# Mutating a minibinder against a PadR family regulator

A tryptophan, set in a loop near a helical phenylalanine, marked the binding site on the target, a PadR family transcriptional regulator from Bacillota. The binder was a helical miniprotein of 68 residues. All structures and binding effects described here were computed, and none was measured.

Target sequence: MYKNERNRQFPSKLSTTSFVKLYILHLLTEKSYYGNEIIDEIKSRLNNKWEPSPGMIYPLLRELEDNNYIHGWWQEPDKRSIRHYKITDIGYEHYKKIKLLYHSSLEDSLTIIKNTLKDIYKSK

Starting binder: QELTAEEFVRYLREFGLEEVVDEPEVKRDFRQALRDGGEAQARSTMRLQFVLALGNAAAAARAAREQQ

Predicted complex (target, then binder):
Amino acid sequence: MYKNERNRQFPSKLSTTSFVKLYILHLLTEKSYYGNEIIDEIKSRLNNKWEPSPGMIYPLLRELEDNNYIHGWWQEPDKRSIRHYKITDIGYEHYKKIKLLYHSSLEDSLTIIKNTLKDIYKSK
Amino acid sequence: QELTAEEFVRYLREFGLEEVVDEPEVKRDFRQALRDGGEAQARSTMRLQFVLALGNAAAAARAAREQQ
């Protein structure tokens, strides 16, 4: 079985790294992207509240590619273009598993925060 | 007037959240964010880490109850 070593060490925990890998795969199910576009798209999808740093995301893209979950290429190599990525069939199957794995954790975070805001800060 | 990232981590420890902030992966990702984008990037990354930790803590509590 092919496994991400960091995910294997913490299979049920949703770390920043695991969260970013989940989002990378999610975006790549929609279409292919350049690496820098993935940073900007994650930021946009999170309403500008957070973005992965370049030092975080490029090693994760490399890791996903090394595991054959995504495929990368240079669209214009003699123009030094940024690397383009798409999800593979193996990557899509992996995405479905980690999506299920982390769903309840994200729901619990939401519930805790929403209830705190309603109870202490009287928000709707 | 905004807290530094180190001050924020210190307060989280005082509040009893040392298991979150002392995890090697959390510290590594925090340090990477600090290198790449300074205090602003480190703080935003720590806020995300806190959100994720809430769900992780809830999952751990469920697991402990199931072992009773």

The binder met the target through its second and third helices. Each round mutated the reference, meaning the best binder so far, beginning with this design.

1. Aspartate 29 was changed to arginine and aspartate 36 to glutamine, both in helix 2. Asp29 had rested against target Met56, while Asp36 had hydrogen-bonded to target Ser53 and the backbone of target Gly55. The predicted effect was strongly negative. No reliable binding arrangement emerged, perhaps because a long, charged arginine fitted poorly beside the methionine.

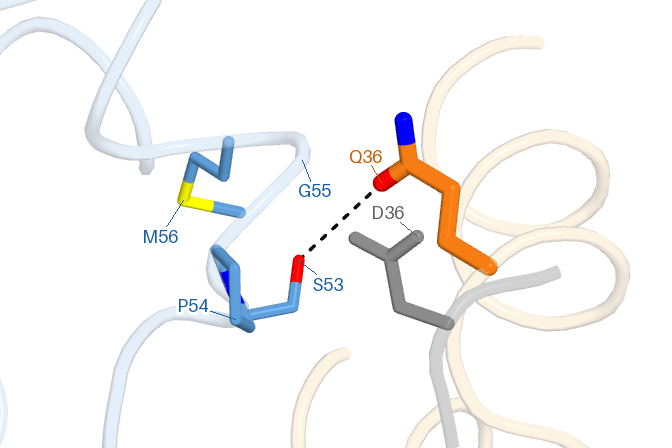
Aspartate 36 to glutamine near target Ser53 and Gly55, with the old side chain gray, the new one orange and target residues blue. Each close-up shows one of several predicted models, with close polar atoms joined by dashes; the text goes by what most predictions agree on, which may be fewer bonds.

2. Aspartate 29 became valine, aspartate 36 glutamine and alanine 59 glutamine. The aspartates had met target Met56, Ser53 and Gly55, and Ala59 in helix 3 had grazed target Asp108. This variant came out ahead in the prediction and became the reference. Val29 lay against target Thr16 and Met56, Gln36 preserved the aspartate's contacts, and Gln59 hydrogen-bonded to target Ser104 and Asp108. Target Lys13 traded a salt bridge with binder Glu23 for a bond to the backbone of binder Glu19. Compact nonpolar packing at 29 and longer polar reach at 59 may both have helped.

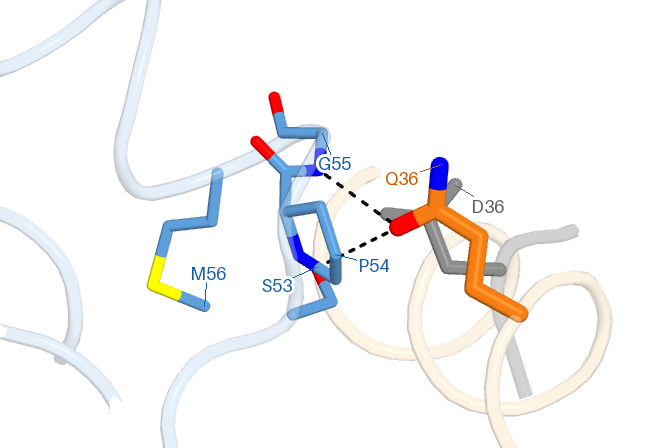
Aspartate 36 to glutamine beside target Ser53, Pro54, Gly55 and Met56.

3. This round changed glutamate 19 to glutamine, leucine 48 to tyrosine and glutamine 67 to leucine. The Glu19 backbone had bonded to target Lys13, Leu48 had nestled against target Phe19 and Trp50, and Gln67 had brushed target Gln9. The set was predicted to be severely damaging. The binder could not be placed with confidence; tyrosine may have crowded the two aromatic rings.

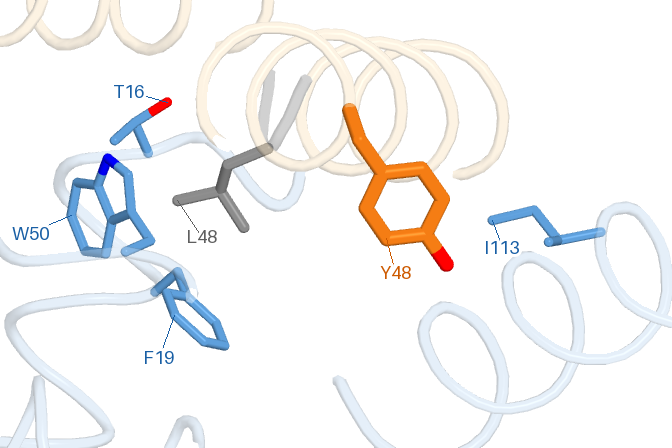
Leucine 48 to tyrosine, overlaid on the reference pose near target Phe19 and Trp50.

4. Valine 21 was mutated to isoleucine, glutamine 36 back to aspartate and threonine 45 to leucine. Loop residue Val21 had skimmed target Lys13, Gln36 had bonded to target Ser53 and Gly55, and Thr45 to target Trp50. The variant came out behind in the prediction. Ile21 and Asp36 retained those contacts, but Leu45 touched Trp50 without a hydrogen bond, and binder Val29 left target Thr16. Losing the threonine hydroxyl plausibly contributed, despite a new bond from binder Ser44 to the backbone of target Lys49.

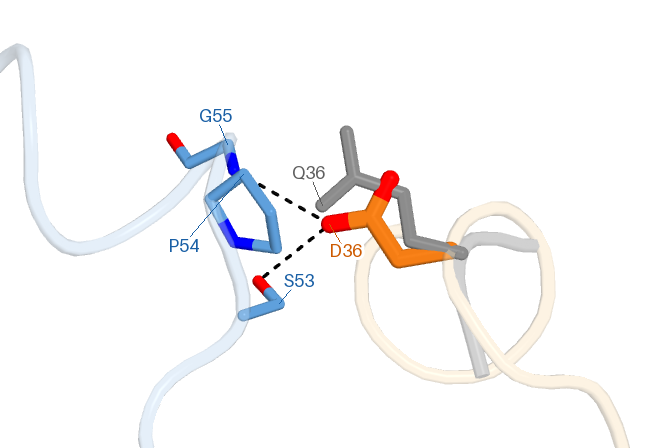
Glutamine 36 to aspartate beside target Ser53, Pro54 and Gly55.

5. Valine 20 became aspartate, while valine 29 and threonine 45 both became phenylalanine. On the target, Val20 had grazed Lys13, Val29 had contacted Thr16 and Met56, and Thr45 had bonded to Trp50. The mutations were predicted to diminish binding greatly. No dependable complex was modelled, possibly because large rings replaced two compact interface residues.

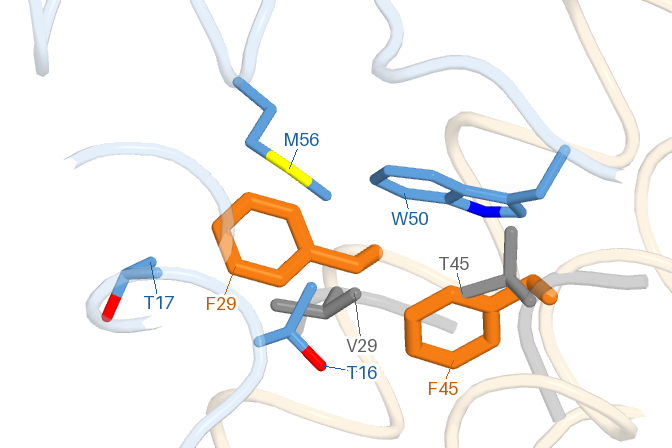
Valine 29 and threonine 45 to phenylalanine, with target Thr16, Trp50 and Met56.

6. Glycine 55 was changed to tyrosine and glutamine 67 to phenylalanine, both in helix 3. The backbone of binder Gly55 had hydrogen-bonded to target Ser109, whereas Gln67 had scarcely reached target Gln9. The pair fell far behind in the prediction. Its placement was uncertain, and one inference was that glycine, lacking a side chain, let this helix approach the target closely.

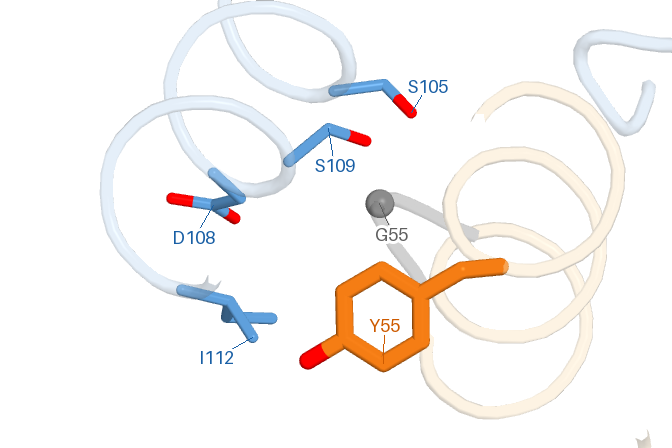
Glycine 55 to tyrosine, overlaid on the reference pose near target Ser105 and Ser109.

7. The mutations were leucine 48 to valine, leucine 52 to histidine and glutamine 59 to arginine. The leucines had together covered target Leu14, Phe19 and Trp50, and Gln59 had bonded to target Ser104 and Asp108. A large negative effect was predicted, with no convincing bound structure. Shortening one leucine and making the other polar probably weakened the hydrophobic patch, although arginine could also have contributed.

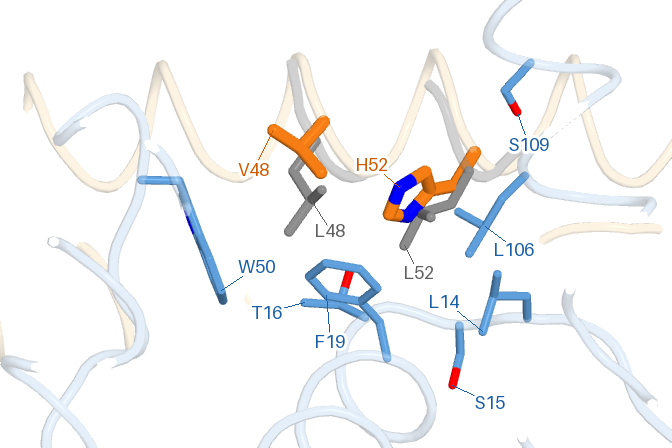
Leucine 52 to histidine and leucine 48 to valine, overlaid on the reference pose near target Leu14, Phe19 and Trp50.

8. Serine 44 became valine, glycine 55 glutamine and glutamine 67 serine. Ser44 had lightly touched target Lys49 and Trp50, Gly55 had bonded to target Ser109, and Gln67 had brushed target Gln9. The combination was predicted to be highly damaging. The binding mode was unresolved, again consistent with limited room at binder position 55.

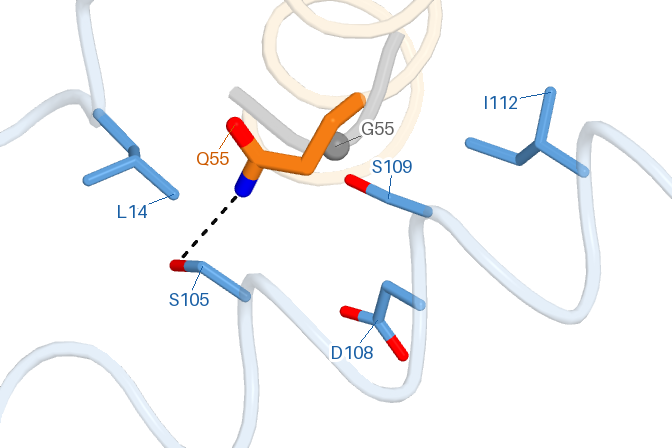
Glycine 55 to glutamine among target Leu14, Ser105 and Ser109.

9. Glutamine 41 and asparagine 56 were each changed to tyrosine, and leucine 48 to tryptophan. Gln41 and Asn56 had bonded to the target backbone at Glu51 and Leu14, respectively, and Leu48 had adjoined target Phe19 and Trp50. Predicted binding diminished sharply. No trustworthy pose remained, suggesting that helix 3 could not accommodate so much aromatic bulk on its binding face.

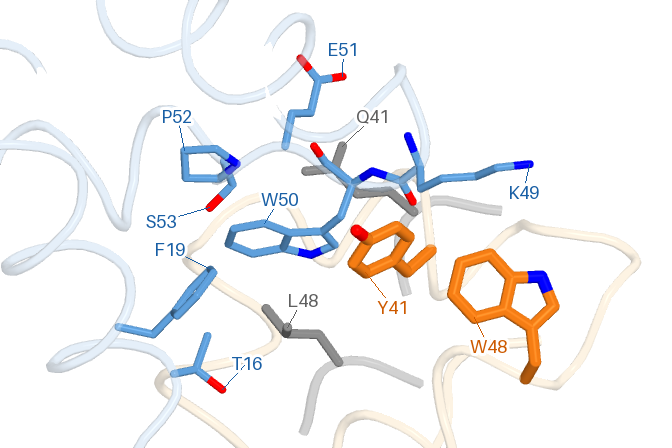
Leucine 48 to tryptophan and glutamine 41 to tyrosine, overlaid on the reference pose near target Phe19, Trp50 and Glu51.

10. This round took glutamine 41 to serine, threonine 45 to isoleucine and arginine 62 to histidine. Gln41 and Thr45 had hydrogen-bonded to target Glu51 and Trp50, and Arg62 had formed a salt bridge with target Asp108. The variant came out far behind in the prediction and lacked a reliable placement. Isoleucine has no hydroxyl and histidine is mostly uncharged, so lost polar pairings were a likely cause.

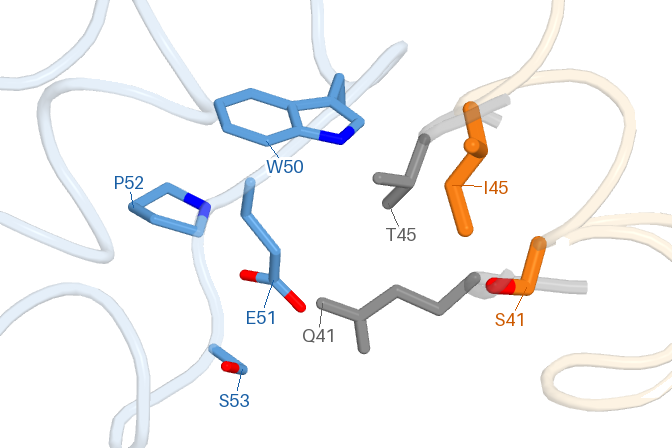
Glutamine 41 to serine and threonine 45 to isoleucine beside target Trp50 and Glu51.

11. Glutamate 25 became threonine, leucine 54 valine and glycine 55 leucine. Glu25 had bonded to target Thr17, Leu54 had leaned on target Ile112, and Gly55 had bonded to target Ser109. The predicted effect was heavily negative, leaving the complex ill defined. Crowding at 55 or shorter reach at the other positions could have been responsible.

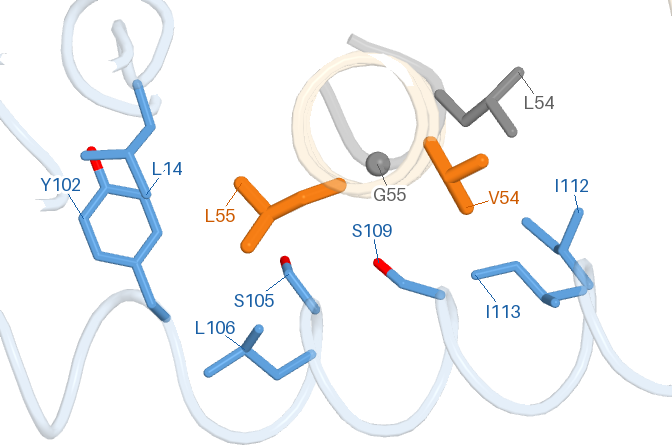
Glycine 55 to leucine and leucine 54 to valine near target Ser109, Ile112 and Ile113.

12. Valine 51 was changed to isoleucine and alanine 61 to arginine, both in helix 3. Val51 had touched target Ile113 and bonded through its backbone to target Ser109; Ala61 had no lasting target contact. The pair was predicted to be advantageous and was carried into the reference. Ile51 kept the same partners, Arg61 found none, and binder Glu19 lost its bond to target Lys13. These contacts did not explain the gain, though isoleucine may have filled the space beside Ile113 better.

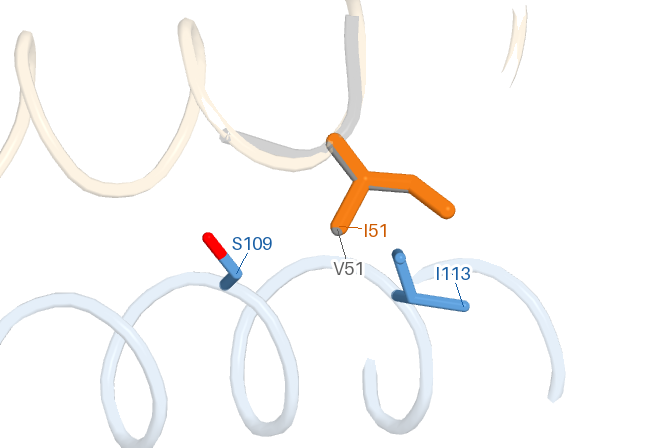
Valine 51 to isoleucine with target Ser109 and Ile113.

13. Glutamate 2, in the opening loop, became proline, and phenylalanine 8, in helix 1, became histidine. Neither had consistently touched the target. The changes were predicted to be very damaging. No credible complex emerged, a result the interface contacts could not explain.

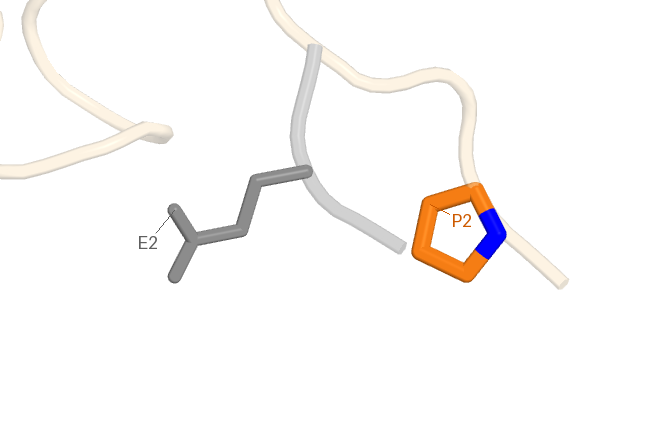
Glutamate 2 to proline, overlaid on the reference pose, with no target residue near enough to draw.

14. The mutations were glycine 55 to tyrosine, alanine 63 to glycine and glutamine 67 to glutamate. Only Gly55 had held a steady contact, its backbone bond to target Ser109. The prediction put this variant far behind, without a settled pose. Tyrosine may have obstructed the approach, while glycine at 63 could have loosened the helix.

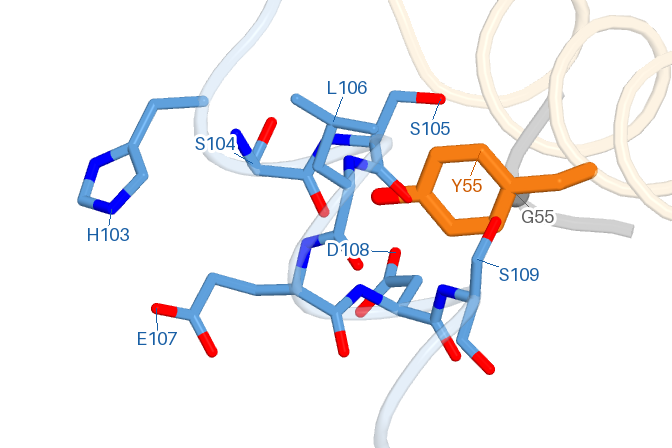
Glycine 55 to tyrosine, overlaid on the reference pose along target His103 to Ser109.

15. Phenylalanine 8 was changed to histidine, glutamate 18 to leucine and glutamine 41 to alanine. Only Gln41 had steadily engaged the target, through the backbone of Glu51. The set was predicted to boost binding and became the reference. None of the new residues held a target contact, but binder Gln49 gained a hydrogen bond to target Thr16, so the benefit may have been indirect. His8 was tolerated in this company, casting suspicion on Pro2 in round 13.

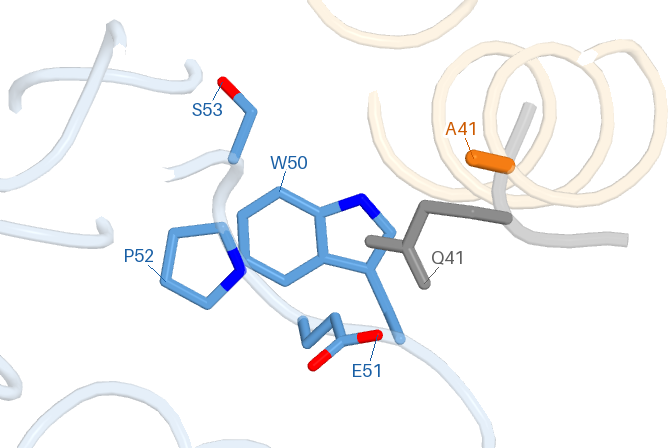
Glutamine 41 to alanine near target Trp50, Glu51 and Pro52.

16. Glycine 55 became histidine and glutamine 67 leucine. Gly55 had bonded to target Ser109, and Gln67 had no regular partner. The predicted effect was strongly negative. His55 pressed against target Leu14 and Ser105 and bonded to the latter's backbone, and binder Leu52 and Arg62 also gained contacts. However, binder positions 51 and 55 lost their backbone bonds to target Ser109, Asn56 lost its bond to target Ser105, and Leu54 left target Ile112. The added side chain had apparently displaced helix 3.

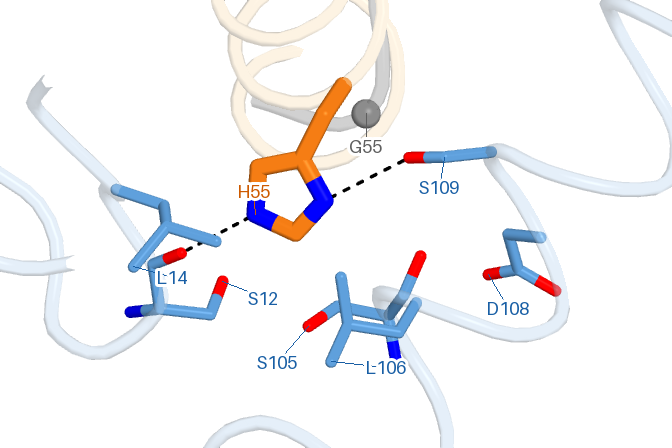
Glycine 55 to histidine among target Leu14, Ser105 and Ser109.

17. Glutamate 25 was mutated to histidine, threonine 45 to tyrosine and glutamine 59 to serine. On the target, Glu25 had hydrogen-bonded to Thr16 and Thr17, Thr45 to Trp50, and Gln59 to Ser104 and Asp108. Binding was predicted to diminish greatly. The binder found no clear position, perhaps because three polar anchors were disturbed at once.

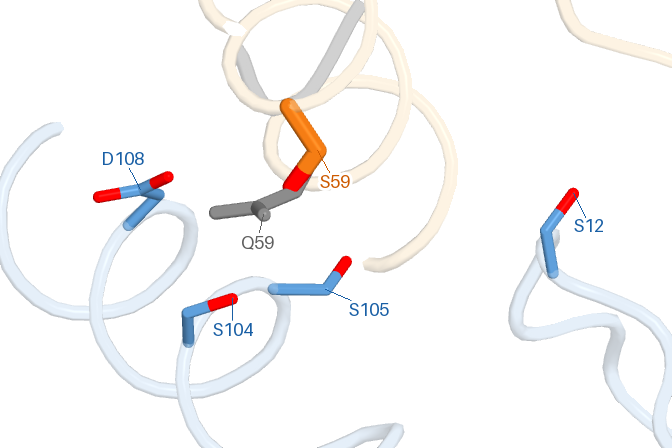
Glutamine 59 to serine beside target Ser104, Ser105 and Asp108.

The best design was the reference from round 15, which combined the mutations of rounds 2, 12 and 15 and came out far ahead of the start in the prediction, with a confidently modelled interface.

Final binder: QELTAEEHVRYLREFGLLEVVDEPEVKRVFRQALRQGGEAAARSTMRLQFILALGNAAQARRAAREQQ

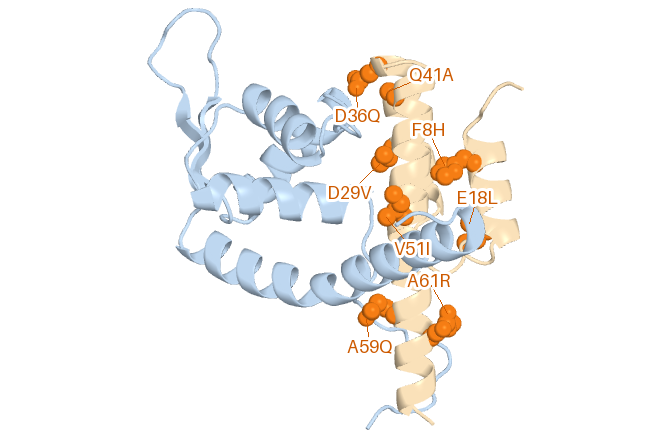
The final complex, with the target pale blue, the binder pale orange and side chains that differ from the start as orange spheres.

For this target, the predictions favored a closely seated third helix with aliphatic side chains: Leu48 and Leu52 against target Leu14, Phe19 and Trp50, and Ile51 and Leu54 against target Ile113 and Ile112. They favored glycine at binder position 55, since every variant replacing it fell far behind, although always alongside other mutations.

Around this core, the preferred binder offered polar partners: Thr45 for target Trp50, Asn56 for the backbone of target Leu14, Gln59 for target Ser104 and Asp108, and positively charged Arg62 for that same aspartate. Helix 2 supplied Glu25 for target Thr16 and Thr17, compact Val29 for target Met56, and Gln36 for target Ser53. With the caution that mutations were tested in groups, the predictions argued against any side chain at binder position 55, bulky residues at 29 and 48, a polar residue at 52, and replacing the threonine at 45.